Editing a nanobody against a Bacillota ASCH domain protein

The target is an ASCH domain-containing protein from Bacillota, possibly just one domain of it. The site spans helices, loops and strands, and the binder is a 115-residue nanobody.

Target sequence: MFALNFQSSHHEELLQSRIKNCTVRLGDLREVYAENSLVWITFGKKLSPRKKMYQAIIDKIHIKKFSQLTAEDLVHQNPTITTTEELIKFFETLYAKSISPNDIVSVIYFSEVLGE

Starting nanobody: QVQLQESGGGLVQPGGSLRLSCAASGSISSLYGVGWYRQPPGKQREWVATISSNGRTLYADSVKGRFAISRDNAKNTVYLQMNDLKPEDTAVYYCNALRKYSTSWGQGTQVTVSS

The predicted pose of the binder on its target:
């Protein structure tokens, strides 16, 4: 079972609240993640142990350019980022490189697997 | 297709209080969350606060300790209690309902903080 790992304490809060049900990742990640597969939602910074938060199923994976991200994608990914331009700046800092609106991202929607 | 209707905006002096309401046309207990956003004059829309389906609340740093978000599932209404208002809080306030793959926005309600 693969994992979706998150490093920011703000993301951890959003995941604990279950508000965040979407993550945007640089590149085409369909080799790693598949729709309808189970993943762990994990939290941990680099060089730290990762803690399992909950299991999720991947509901949808969309391959888009940054310029094709919708307001709905942004709100579900992180409600505090309201424009694609803000997200690009965040990614430029995160990856320490220039990001174009034409660069490809994987938009991954997921839902918690509940014990019903 | 949740319809949202904000109310409670108005003119208030610095240091005053307002309570905003966001009435939903359907059950809010099944939503992923309900949030408040605001758009100050000449600026982009910014996030203010969110209450999740499991009752957790999150706030922007600029409003922590002054604003409180809450909900009443029986009335399908979310509230934003705004205390110690400052001129910087002047904006159109929008309610936003998060569904699994979609969002819904209200029409907005104006809050003006001016002496």
């Amino acid at each position: 079972m693969f994992a979706l790992n998150f490093q920011s304490s703000h993301h951890e809060e959003l995941l604990q609240s279950r508000i965040k049900n979407c993550t945007v990742r640089l590149g085409d990640l369909r080799e790693v993640y598949a729709e309808n597969s189970l993943v762990w939602i994990t939290f941990g910074k680099k060089l730290s142990p990762r803690k399992k938060m909950y299991q999720a199923i991947i509901d949808k994976i969309h391959i888009k350019k940054f310029s094709q991200l919708t307001a709905e994608d942004l709100v579900h990914q992180n409600p505090t980022i309201t424009t694609t331009e803000e997200l690009i700046k965040f990614f430029e800092t995160l990856y320490a490189k220039s990001i174009s609106p034409n660069d490809i991202v994987s938009v991954i929607y997921f839902s918690e697997v509940l014990g019903e | 297709q949740v319809q949202l209707q904000e109310s409670g905006g108005g003119l208030v002096q610095p240091g005053g209080s307002l309570r905003l309401s966001c009435a939903a046309s359907g059950s809010i207990s099944s939503l992923y969350g309900v949030g408040w956003y605001r758009q100050p004059p000449g600026k982009q829309r910014e996030w203010v606060a969110t209450i999740s389906s499991n009752g957790r609340t999150l706030y922007a740093d600029s409003v922590k300790g002054r604003f409180a978000i809450s909900r009443d599932n029986a009335k399908n209404t979310v509230y934003l209690q705004m205390n110690d208002l400052k001129p910087e809080d002047t904006a159109v306030y929008y309610c936003n309902a998060l569904r699994k793959y979609s969002t819904s926005w209200g029409q907005g309600t104006q809050v003006t903080v001016s002496s």

Numbering runs sequentially along each chain, with no antibody scheme. All structures and binding effects here are computed predictions rather than lab measurements.

The target offers a stretch from Glu13 to Asn21, strand residues Asp59, Lys60, Tyr109 and Ser111, and a helix and loop from Ala71 to Thr83. Each round edits the parent, meaning the best design so far. Edited positions are always the binder's.

Round 1 is Tyr101Phe in CDR3. The tyrosine hydrogen bonds to target Asp59 and rests against Asp59, Lys60 and Tyr109. In this binder, the edit boosts predicted binding and is kept. Phenylalanine gives up the hydrogen bond but holds the same neighbors, so the ring probably matters more than the hydroxyl.

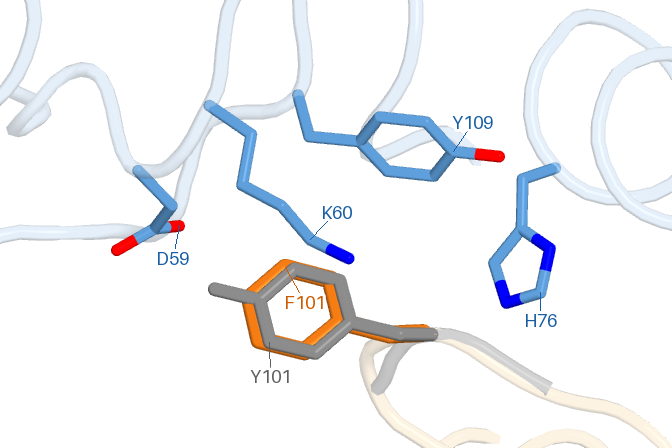
Tyr101Phe, with the old side chain gray, the new one orange and target Asp59, Lys60, His76 and Tyr109 blue. The close-ups each come from a single predicted structure, whose polar contacts are dashed; the text counts only contacts that most of the models share.

Round 2 is Asn54Gln + Thr103Ile. Asn54 in CDR2 grazes target Gln16 and Ser17, while Thr103 in CDR3 leans on target Val75. Under this pair, modelled binding is better, and both edits carry forward. Gln54 has no lasting contact, whereas Ile103 reaches Glu72 as well as Val75, and nearby contacts shuffle. More hydrocarbon against that helix could help, but this round cannot separate the edits.

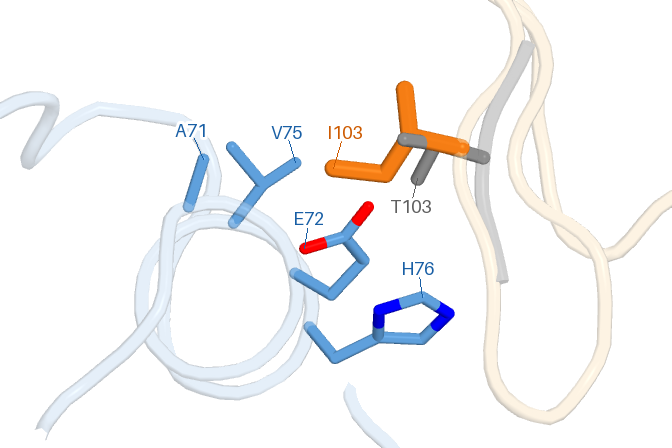
Thr103Ile with target Ala71, Glu72, Val75 and His76.

Round 3 is Leu98Phe + Phe101Ile, both in CDR3. Leu98 touches target Val75, and Phe101 covers target Asp59, Lys60 and Tyr109. Predicted affinity is far lower than the parent's, so both are dropped. The variant cannot be placed reliably on the target, and either change of shape could be responsible.

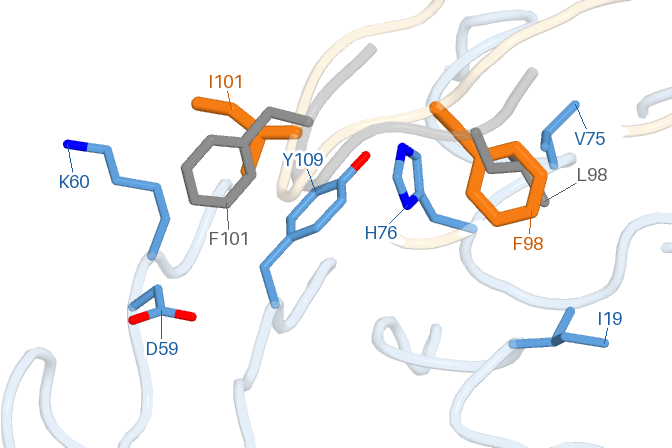
Leu98Phe + Phe101Ile with target Ile19, Asp59, Lys60, Val75, His76 and Tyr109.

Round 4 is Thr50Asn, at a CDR2 residue lying against target Ile19. The variant is predicted to be the weaker binder and is set aside. Asparagine still touches Ile19, but its polar amide is probably a poorer partner for that greasy side chain than threonine's methyl group.

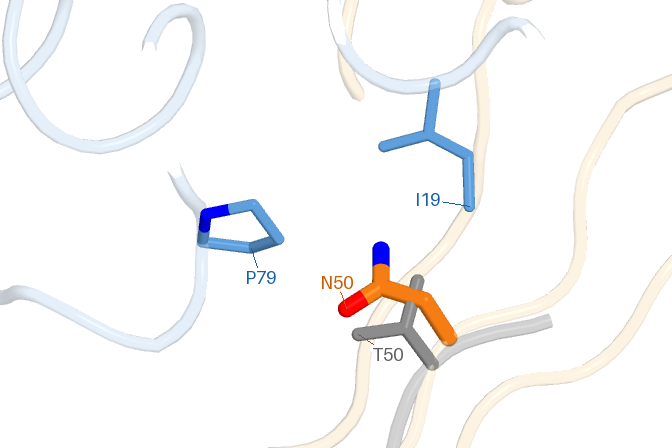
Thr50Asn with target Ile19 and Pro79.

Round 5 is Arg56Lys + Leu98Ser. Arg56 in CDR2 contacts target Ser17, and Leu98 contacts target Val75. Together the edits sharply reduce predicted binding, and the parent stays. No dependable complex emerges. Stripping hydrophobic bulk from position 98 is a plausible cause, though the lysine may contribute.

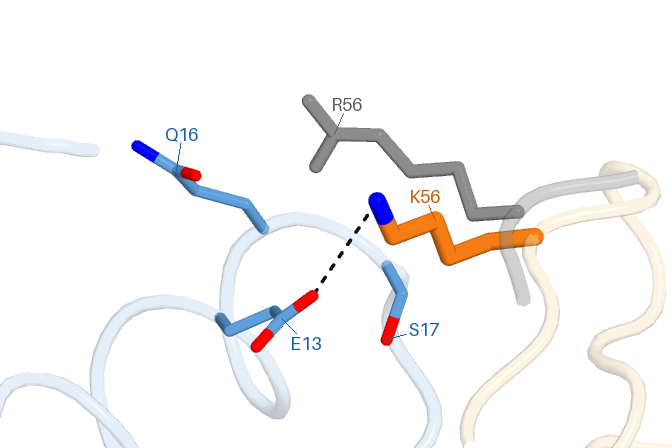
Arg56Lys with target Glu13, Gln16 and Ser17.

Round 6 is Leu98Tyr alone, replacing that same leucine beside target Val75. With it, computed binding is far worse, so leucine remains. Tyrosine touches both Val75 and His76, and binder Leu58 picks up target Ile19, so lost contacts don't explain the result. A rigid ring with a polar tip may suit this spot less well than leucine.

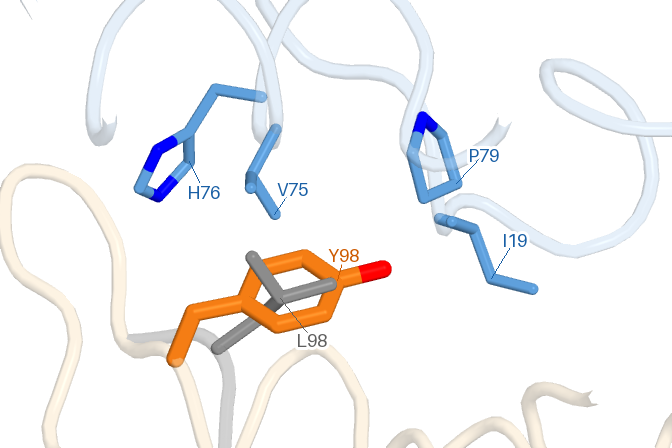
Leu98Tyr with target Ile19, Val75, His76 and Pro79.

Round 7 is Ser52Asn + Phe101Trp. Ser52 in CDR2 nestles against target Ser17 and Ile19, and Phe101 lies on the target's strand residues. Expected affinity falls far below the parent's, and neither edit is kept. The binder's placement becomes uncertain. Both side chains grow, so crowding at either position is possible.

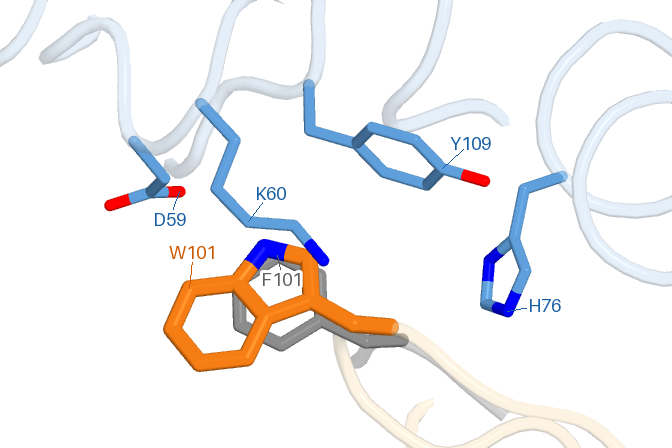
Phe101Trp with target Asp59, Lys60, His76 and Tyr109.

Round 8 is Ser52Leu, changing only the serine next to target Ser17 and Ile19. This variant is modelled as a much weaker binder and is discarded. Again there is no trustworthy binding arrangement. Leucine might seem a natural partner for Ile19, but there is probably too little room for it.

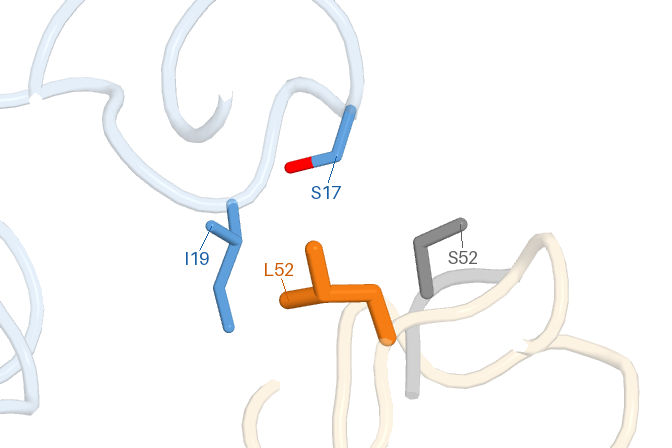
Ser52Leu with target Ser17 and Ile19.

Round 9 is Tyr32Gln in CDR1, where the tyrosine rests against target Asn21. The edit improves predicted binding and joins the parent. Glutamine touches Ile19 and Asn21, and hydrogen bonds to Asn21 and the Ile19 backbone. Binder Lys100 also gains a hydrogen bond to target Ser111. A flexible amide likely suits the exposed polar groups of this loop.

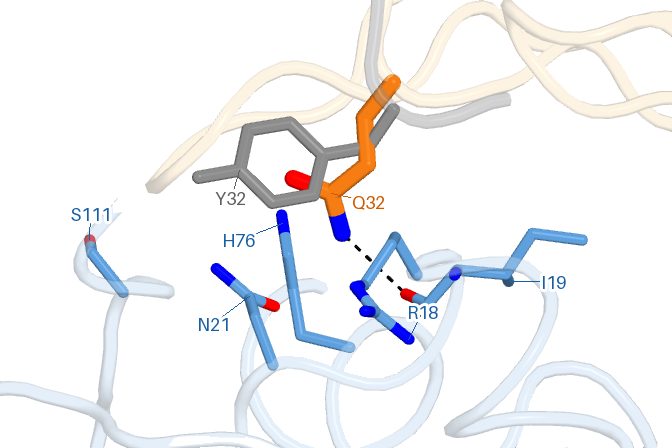
Tyr32Gln with target Arg18, Ile19, Asn21, His76 and Ser111.

Round 10 is Lys100Thr in CDR3. The lysine forms a salt bridge with target Asp59 and a hydrogen bond to Ser111, while its backbone bonds to Asn21 and His76. Under this edit, predicted binding is far worse, so lysine stays. The backbone bonds survive, but the Asp59 and Ser111 interactions vanish. Threonine evidently lacks the reach and charge to make them.

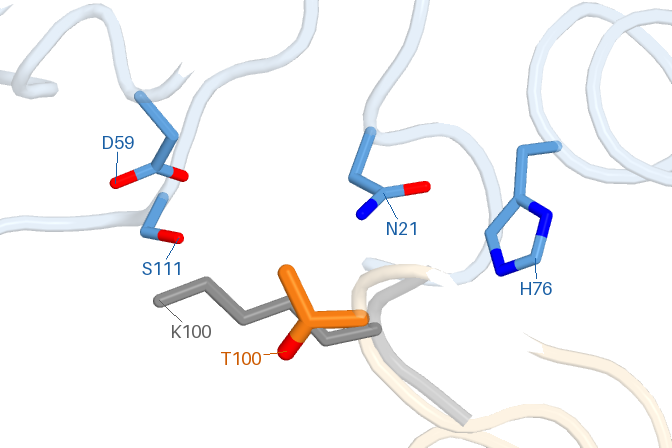
Lys100Thr with target Asn21, Asp59, His76 and Ser111.

Round 11 is Gln54Asn, a reversion at a residue that only skims target Ser17. Computed affinity is similar to the parent's, and Gln54 is retained. Asparagine merely brushes Gln16 and Ser17. This suggests that Thr103Ile supplied the gain in round 2.

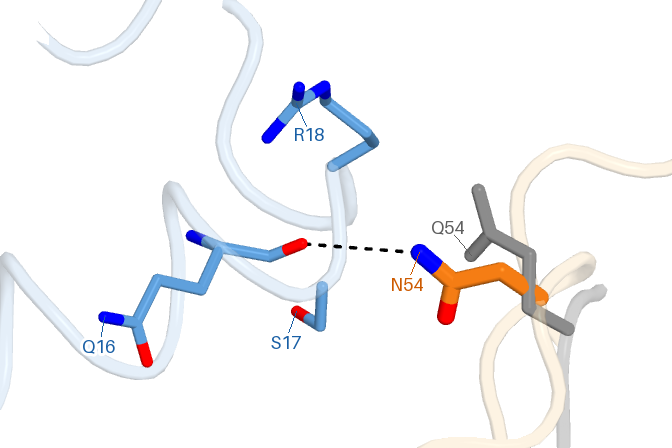
Gln54Asn with target Gln16, Ser17 and Arg18.

Round 12 is Arg99Ile in CDR3, where the arginine's backbone hydrogen bonds to target His76. The variant is predicted to be the far weaker binder and is dropped. It has no reliable placement, which the contacts don't explain, since isoleucine has the same backbone groups. Perhaps its branching close to the main chain disturbs the loop.

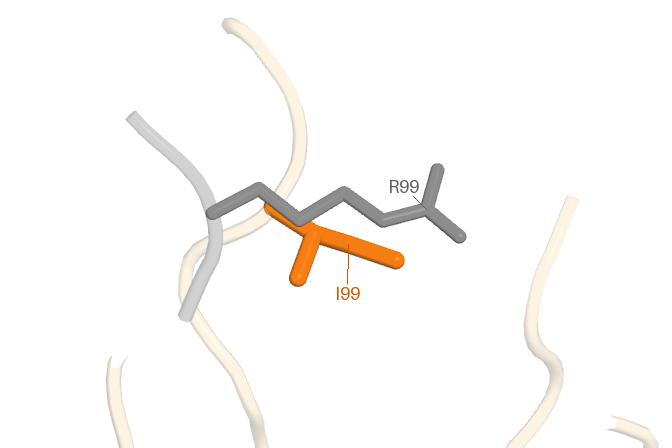
Arg99Ile laid onto the parent's pose, with no target residue close enough to be drawn.

Round 13 is Asn96Gln, at a CDR3 residue in marginal contact with target Val75. In this binder, the edit boosts modelled binding and is carried forward. Gln96 is just as marginal, so the effect is probably indirect. Binder Gln32 gains a hydrogen bond to the target's Arg18 backbone, Leu98 regains Ile19, and Ile103 reaches Ala71. Meanwhile, Gln32 sits less snugly against Asn21, and framework Tyr37 loses target Pro79 and Thr82.

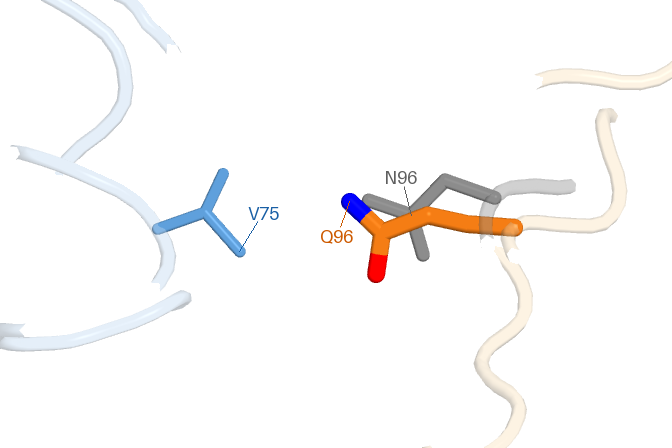
Asn96Gln with target Val75.

Round 14 is Phe101Ile by itself, replacing the ring against target Asp59, Lys60 and Tyr109. Expected binding is far worse, and phenylalanine stays. Isoleucine holds only Tyr109. Being hydrophobic is apparently not enough here, as a flat ring spans more of the strand surface.

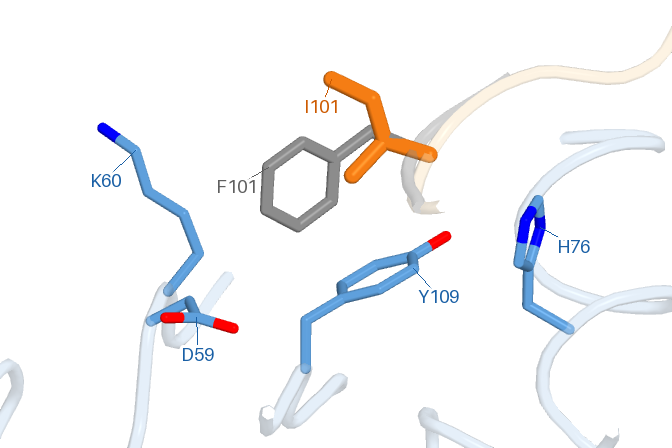
Phe101Ile with target Asp59, Lys60, His76 and Tyr109.

Round 15 is Gln32Trp. The glutamine hydrogen bonds to target Asn21 and the backbone of Arg18 and Ile19. Predicted affinity is much lower than the parent's, so the edit is dropped. Tryptophan keeps the bonds to the backbone and presses on Ile19 and Asn21, but loses the Asn21 hydrogen bond. Tyrosine lacked it too, suggesting that this bond is worth more than aromatic bulk.

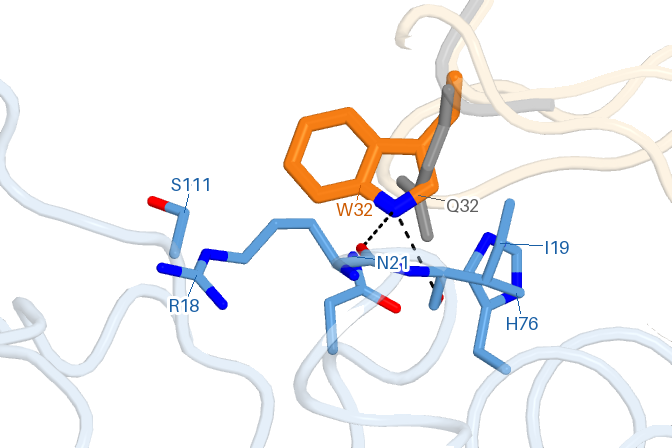
Gln32Trp with target Arg18, Ile19, Asn21, His76 and Ser111.

Round 16 is Ser52Tyr, again at the serine against target Ser17 and Ile19. The variant is computed to be a far weaker binder, and serine remains. No credible complex results. Every replacement tried here is larger than serine, which fits a tight space.

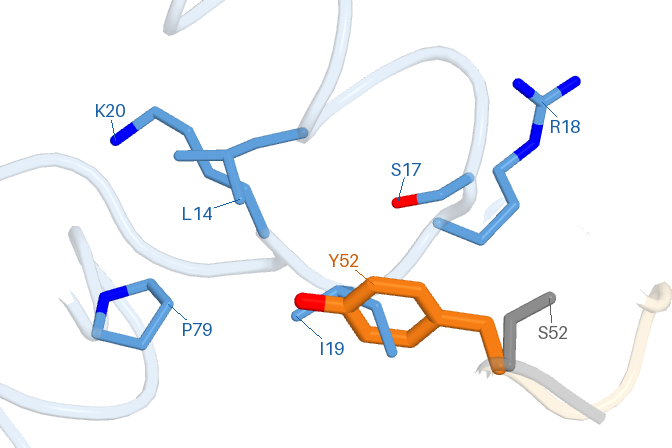
Ser52Tyr laid onto the parent's pose, with target Leu14, Ser17, Arg18, Ile19, Lys20 and Pro79.

Round 17 is Gly33Ser in CDR1, where glycine just grazes target Ile19. The edit greatly reduces predicted binding and is not kept. The binder loses any well-defined position. So faint a contact explains little, but even a small side chain might crowd Ile19 or reshape the loop beside binder Gln32.

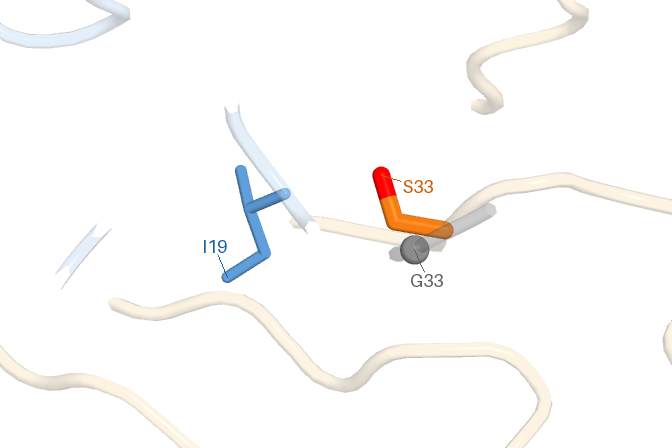
Gly33Ser with target Ile19.

The best design overall comes from round 13 and carries Tyr32Gln + Asn54Gln + Asn96Gln + Tyr101Phe + Thr103Ile. It is predicted to bind far better than the start, with a confidently modelled interface.

Final nanobody: QVQLQESGGGLVQPGGSLRLSCAASGSISSLQGVGWYRQPPGKQREWVATISSQGRTLYADSVKGRFAISRDNAKNTVYLQMNDLKPEDTAVYYCQALRKFSISWGQGTQVTVSS

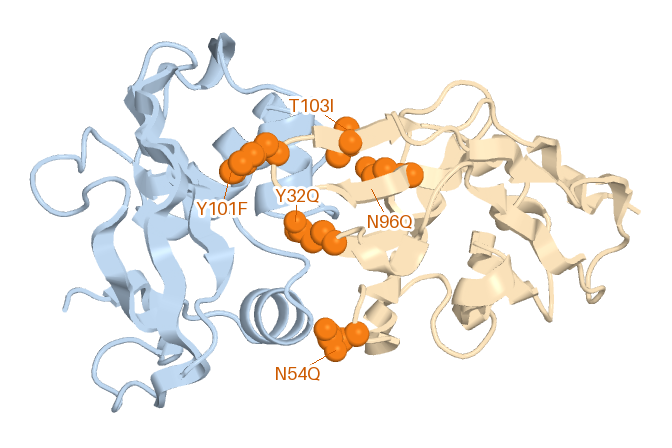
The final complex, with the target pale blue, the binder pale orange and side chains that differ from the start as orange spheres.

So what does this target want? Along its Ser17 to Asn21 stretch, the predictions favor an amide at binder position 32 that can hydrogen bond to the loop, with compact Gly33, Thr50 and Ser52 around target Ile19. On the strands, they favor a long, positive Lys100 for target Asp59 and Ser111, and a plain Phe101 ring across Asp59, Lys60 and Tyr109. By the target's Ala71 to His76 helix, they favor aliphatic Leu98 and probably Ile103, supported by Gln96 and Arg99. Binder Trp47, Arg56 and Leu58 also line the interface but are never edited alone, and position 54 accepts either amide.

The predictions argue against added bulk at binder positions 33 and 52, large rings at 32 and 98, asparagine at 50, a short neutral residue at 100, and isoleucine at 99 or 101.